Interviewer: The target is a heme-binding protein from Mycoplasmatota, possibly a single domain of it: MALIETLKYKIIQDDGHIQIRAYDNILLASTKTKQNGRQDSGFNNVFQYISGNNQSKTKISMTTPVVTYEDEGNLVTGFYVPSKYGKDTVPQPSASNVFINEIESSLFAVIKFKGAWNEKNYEKHNQKLLAYIKLNKLTIISARFILRYSPPFVPALFRKNEIAYQVTRD

The starting minibinder is: DEEILALLFSADGGGFSEAARKLAVKMLRKALRRKKLSKSMKKLIRKLIKEIKNGDDNAMLFSQEVVDFVENQ

Backbone model:
């Protein structure tokens, strides 16, 4: 799909459904949900942000994956900012509940799987990934990331998903 | 069913098919009927429906988040 940019990485170790990947710096345009009852408005503000409601008045193309993780009891949803933008050139948000965050260049352990977007399915594959990380003597240094690549009209059983943890060797 | 999925997902080459857009709108209309939606979410869903009908690919992709949010409430 030439219109949809997908987050790039280098495969360092490939064990089929589980890989160790090196990512360059990742910029996310993010919002928090499920905290204090006001996080619903964040989705609208993020959509407005990508639609041009930002300090540069620039429409930003959406990419894949959409990234979800927990931070201090909040669910954070992050949209990968296209690679043509850097920290100094990314359009700055106008709304206070949209923020730009950066994940510095690092290694991730990733499991690829298909299926519905629910915790039962995530936990099943999460346990496989955690066992792999332990067996390969990696240290987890992040929350669990859920990466979702499929539009909503894709039947649940065919949706492409990944679980990822930032890791270090040793 | 994989042939149908491939047609909806990858057949357009340069965007989403009309069938895919109709499905996304149908899913968003179903979500709009949920009793527990905030005013902000209803406003977003209505805007996404309008933009999808106008061919906006960002709205198609972004609808994924709305569906995920609604399905996991």
């Amino acid at each position: 799909m030439a219109l949809i940019e997908t987050l790039k990485y280098k495969i360092i170790q490939d064990d089929g459904h589980i890989q160790i990947r090196a990512y360059d710096n990742i910029l996310l345009a993010s919002t928090k949900t499920k905290q204090n009852g006001r996080q619903d408005s964040g989705f609208n503000n993020v959509f407005q942000y990508i639609s041009g409601n930002n300090q540069s008045k620039t429409k930003i193309s959406m990419t894949t994956p959409v990234v979800t993780y927990e931070d201090e009891g909040n669910l954070v949803t992050g949209f990968y900012v296209p690679s043509k933008y850097g920290k100094d050139t990314v359009p700055q948000p106008s709304a206070s509940n949209v923020f730009i965050n950066e994940i510095e260049s690092s290694l991730f352990a990733v499991i690829k799987f298909k299926g519905a977007w629910n915790e039962k399915n995530y936990e099943k594959h999460n346990q496989k990934l955690l066992a792999y990380i332990k067996l390969n003597k990696l240290t987890i240094i992040s929350a669990r990331f859920i990466l979702r690549y499929s539009p909503p009209f894709v039947p649940a059983l065919f949706r492409k998903n990944e679980i990822a943890y930032q890791v270090t060797r040793d | 069913d994989e042939e149908i999925l491939a047609l909806l997902f990858s057949a357009d080459g340069g965007g989403f098919s009309e069938a895919a857009r109709k499905l996304a709108v149908k899913m968003l209309r179903k979500a709009l009927r949920r009793k527990k939606l905030s005013k902000s979410m209803k406003k977003l869903i209505r805007k996404l429906i309008k933009e999808i009908k106008n061919g906006d690919d960002n709205a198609m992709l972004f609808s994924q988040e709305v569906v995920d949010f609604v399905e996991n409430q």

Designer: All structures and binding outcomes here are computed, with no experiment behind them.

Interviewer: Does E2I+L48D in the binder improve predicted binding, or is it a liability?

Designer: It's a predicted liability, so the starting sequence remains the working design. E2, in the first helix, has no stable target contact, while L48, in the third, rests against target F47. The variant has no reliable placement. A charge beside that aromatic ring is a plausible cause, but the mutations aren't tested separately.

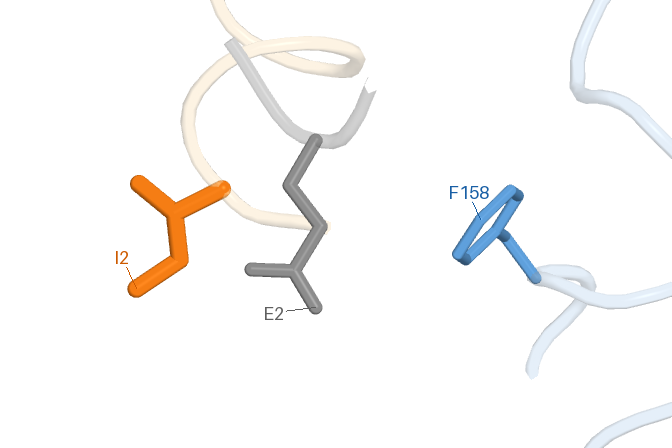
E2I near target F158, overlaid on the earlier pose, with the old side chain gray, the new one orange and target residues blue. Each close-up shows one of several predicted models, with close polar atoms joined by dashes; a bond that most other predictions lack is treated as absent in the text.

Interviewer: How does F16K+F62W look for binding?

Designer: Poor; predicted binding deteriorates. The binder's loop residue F16 touches target I4, P151 and F153, and its fourth-helix F62 nestles among target F43, V46, F47, M62 and F79. With both mutated, the docking is uncertain. Lysine may sacrifice hydrophobic contact, tryptophan may be too bulky, or both.

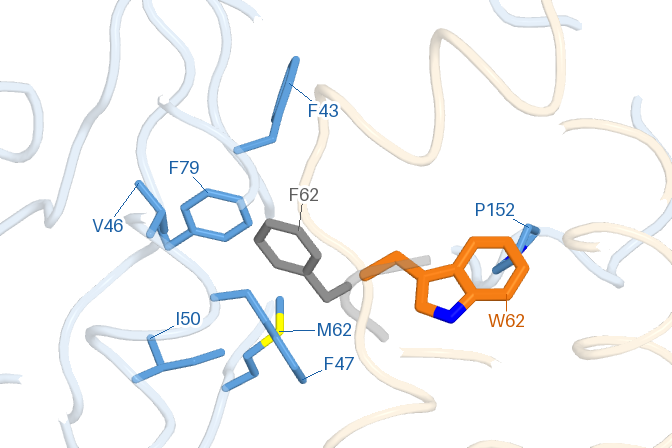
F62W overlaid on the earlier pose, among target F43, V46, F47, M62 and F79.

Interviewer: Might the D68P+F69Y variant be expected to bind more poorly?

Designer: No; it should bind better, and it becomes the working design. Both positions lie late in the fourth helix. Proline gives up D68's salt bridge to target R148 but stays against target W117. Tyrosine keeps F69's contacts with target D40 and F43 and adds a hydrogen bond to D40, as its hydroxyl allows. Binder Q64 also gains target S150. The credit belongs to the pair.

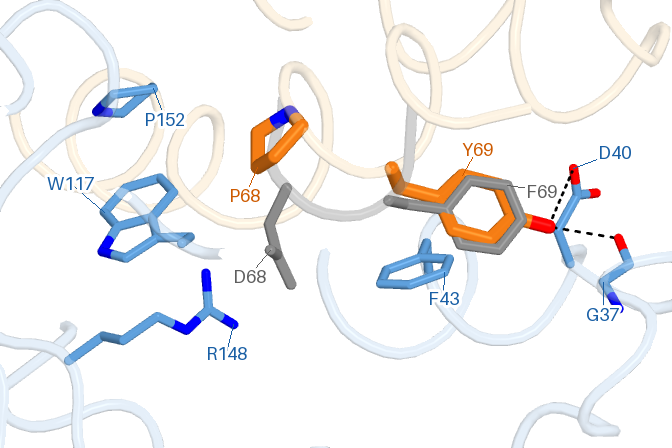
D68P+F69Y with target D40, F43, W117 and R148.

Interviewer: Should I expect V67K to leave binding intact, or change it?

Designer: Expect a large change for the worse. V67, in the fourth helix, lies against P152 in a target loop, and the lysine variant cannot be placed with confidence. A compact nonpolar side chain probably suits that proline ring better than a long, charged one.

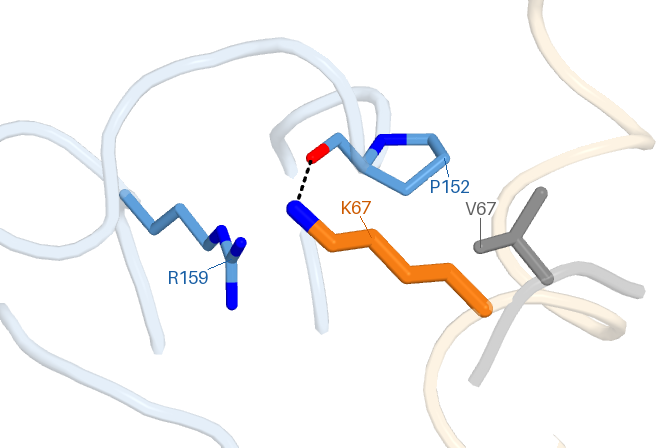
V67K beside target P152 and R159.

Interviewer: Should S63T be considered a downgrade from the working design?

Designer: No, a predicted upgrade, and it carries forward. S63, in the same helix, only grazes target P152, whereas threonine sits firmly against it. The extra methyl group likely fills a small gap. Binder Q64 also picks up target V66.

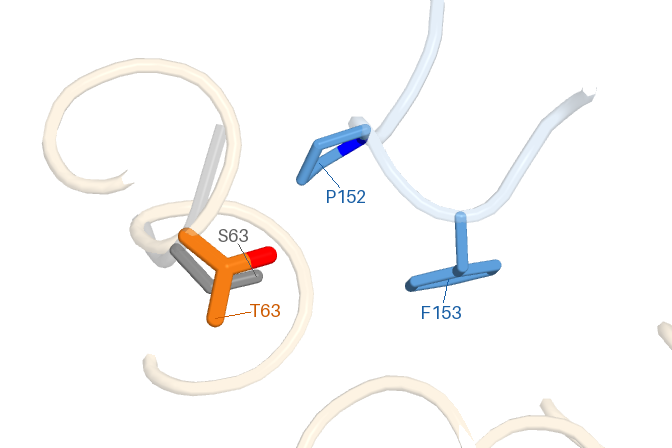
S63T beside target P152 and F153.

Interviewer: Does L48F help predicted binding or hurt it?

Designer: It's a serious liability in the prediction. Leucine's contact with target F47 gives way to an unresolved binding mode. Two aromatic rings can pair well, but this position may lack room for a larger, stiffer side chain.

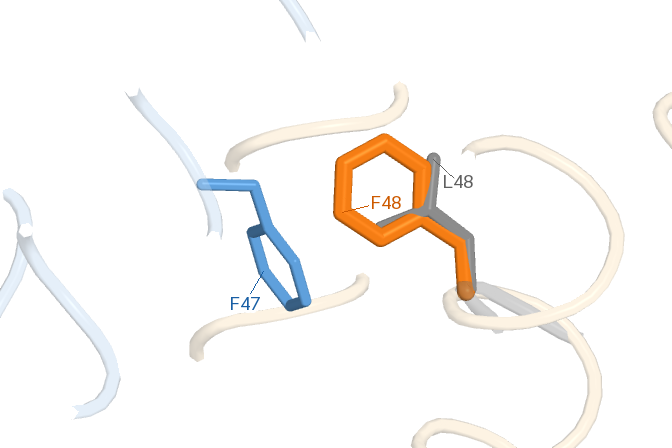
L48F overlaid on the earlier pose, beside target F47.

Interviewer: What is the outlook for L44M?

Designer: Very poor; predicted binding drops sharply. L44, in the binder's third helix, meets F43, N44 and F47 on a target helix. With methionine, no dependable arrangement emerges. Both residues are hydrophobic, so leucine's branched shape may matter, though the contacts don't explain so large a loss.

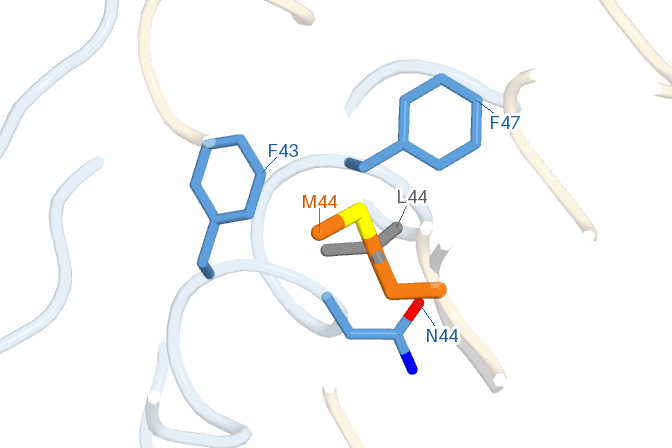
L44M with target F43, N44 and F47.

Interviewer: Might A24W be expected to weaken binding?

Designer: Yes, much poorer binding is expected. A24, in the second helix, touches target F153, and tryptophan leaves the docking in doubt. Alanine probably lets that ring come close, where a bulky indole would crowd it or the binder's own helices.

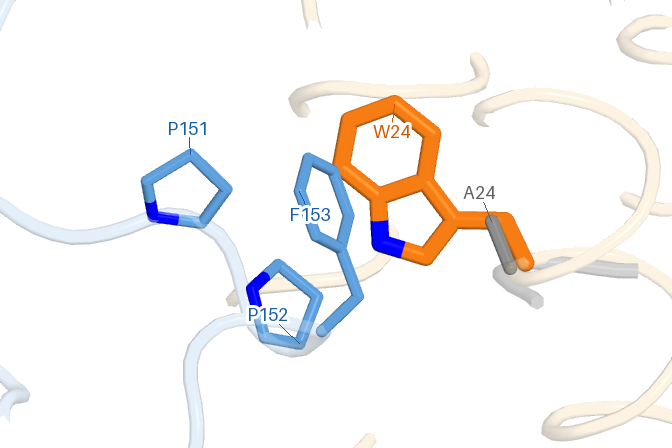
A24W beside target P151, P152 and F153.

Interviewer: Would Q64W leave predicted binding intact?

Designer: It changes it for the worse. Q64, in the fourth helix, touches target V66, S150 and P151, and its backbone hydrogen-bonds to target R148. Tryptophan keeps P151 but otherwise meets target F43, P152 and F153, with the binder in a different pose. Those new hydrophobic contacts apparently don't make up for the original fit.

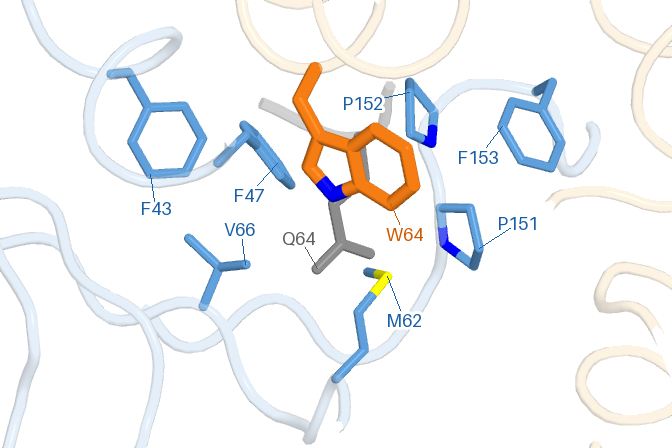
Q64W among target F43, V66, P151, P152 and F153.

Interviewer: Is N58M a downgrade from the working design?

Designer: Yes, a major predicted downgrade, with no trustworthy pose. N58, early in the fourth helix, touches target I50 and M62 and hydrogen-bonds to the backbone of target I60 and M62. Methionine lacks the amide for those bonds, which probably anchor this end of the helix.

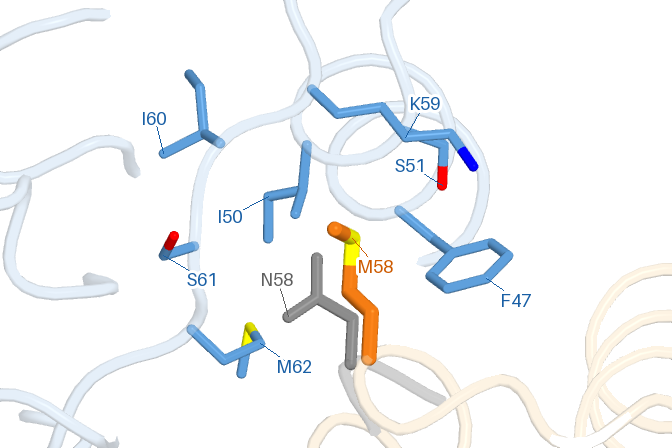
N58M with target I50, I60 and M62.

Interviewer: Is L48G a predicted improvement or a liability?

Designer: A severe liability; the modelled binder finds no settled position. Glycine removes the side chain that meets target F47 and may loosen the helix. Together with L48F and the pair containing L48D, this suggests a need for a nonpolar residue of about leucine's size.

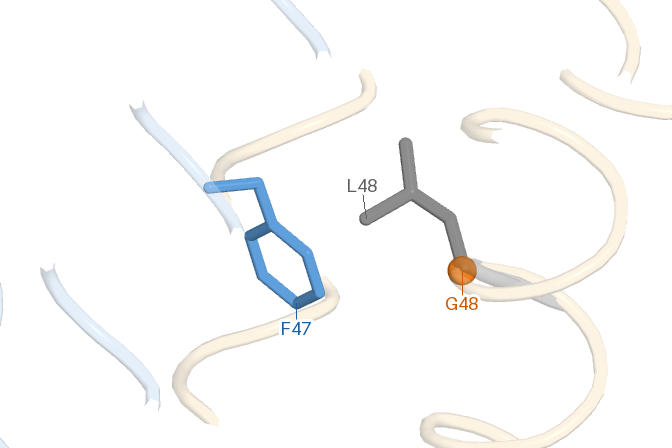
L48G overlaid on the earlier pose, beside target F47.

Interviewer: How does Q64Y look?

Designer: Poor; predicted binding falls. Tyrosine keeps target P151, loses V66, S150 and the bond to R148, and meets target F43, F47 and P152 instead. The pose shifts, as with tryptophan, so large rings here seem incompatible with the working design's orientation.

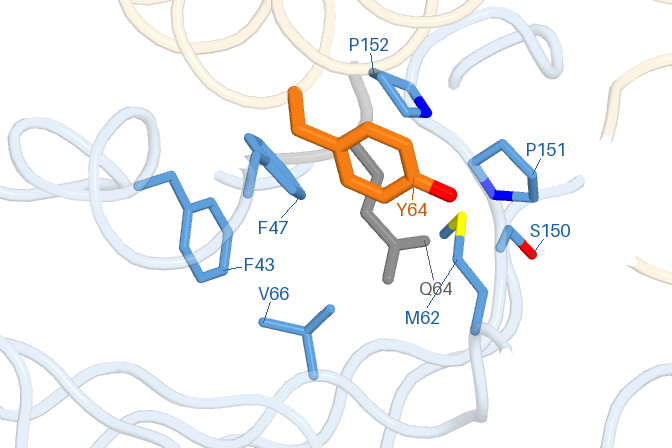
Q64Y among target F43, F47, V66, S150, P151 and P152.

Interviewer: Might the L44D variant bind more poorly?

Designer: Yes, far poorer binding is expected. Leucine's fit against target F43, N44 and F47 is replaced by no convincing placement. Burying a carboxylate beside those rings is likely costly. Since methionine also fares badly, the position seems to need shape as well as hydrophobicity.

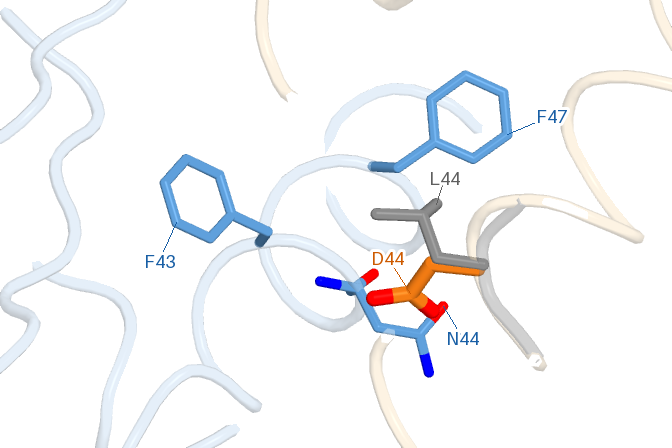
L44D with target F43, N44 and F47.

Interviewer: Should I expect L5D to preserve binding, or change it?

Designer: Expect a large change for the better, and it joins the working design. L5, in the first helix, touches target V154 at the start but by now has no consistent partner. Aspartate merely brushes target M1. Elsewhere, binder E51 gains target F47, binder E65 gains target G78, and binder Q64 now bonds to the backbone of target R148 instead of through its own backbone. Aspartate may favor the start of the helix, but its own contact doesn't explain the gain.

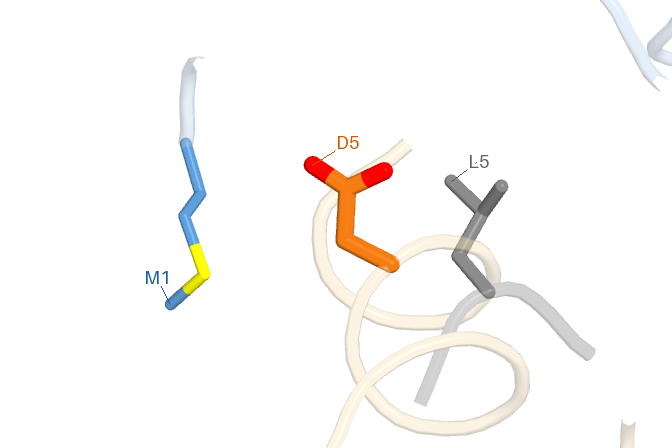
L5D near target M1, with the old binder overlaid on the new pose.

Interviewer: Should we consider E65F a downgrade?

Designer: No, a predicted upgrade, and it is kept. E65, in the fourth helix, touches target F43, V66, T77 and G78, and no longer has its starting salt bridge to target R148. Phenylalanine retains those neighbors and adds target V46 and F79, while binder F62 gains target I50. A ring plausibly suits this largely nonpolar pocket between helix and strands better than a charge does.

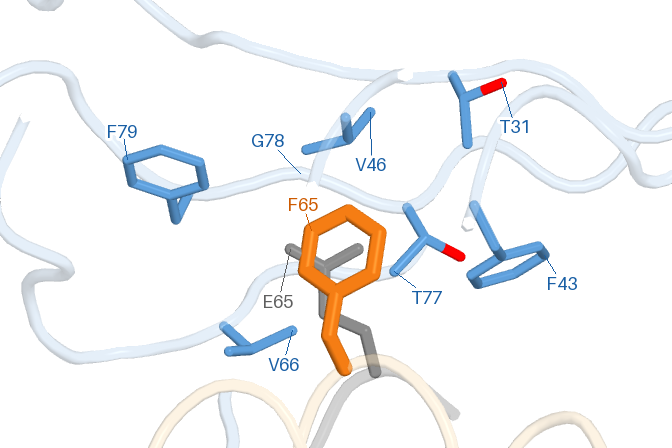
E65F among target F43, V46, V66, T77, G78 and F79.

Interviewer: Which design comes out best overall?

Designer: The one carrying L5D+S63T+E65F+D68P+F69Y, which has a confidently modelled interface and is predicted to bind far better than the start: DEEIDALLFSADGGGFSEAARKLAVKMLRKALRRKKLSKSMKKLIRKLIKEIKNGDDNAMLFTQFVVPYVENQ

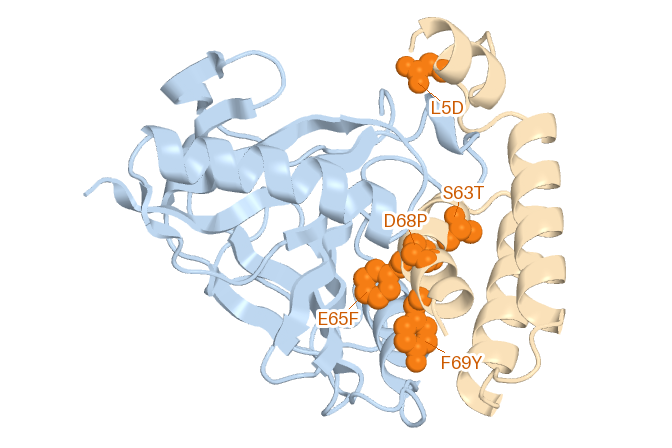
The final complex, with the target pale blue, the binder pale orange and side chains that differ from the start as orange spheres.

Interviewer: What does this target want from a binder?

Designer: The predictions favor closely fitted hydrophobic contact in two regions. Around target F43 and F47, they favor leucines at binder positions 44 and 48 and phenylalanines at 62 and 65. Along target P152 and F153, they favor compact side chains at binder A24, T63 and V67, with binder L8, F16, M27 and M60 also covering F153.

Among polar residues, they favor binder N58 and Q64, whose amides bond to target backbone, and binder Y69 reaching target D40, introduced together with P68. Aspartate is favored at binder position 5, for unclear reasons.

They argue against large rings at binder positions 24, 48 and 64, charge at 44 and 67, glycine at 48, and methionine at 44 or 58. Extra hydrophobic bulk seems to help only where there is room for it.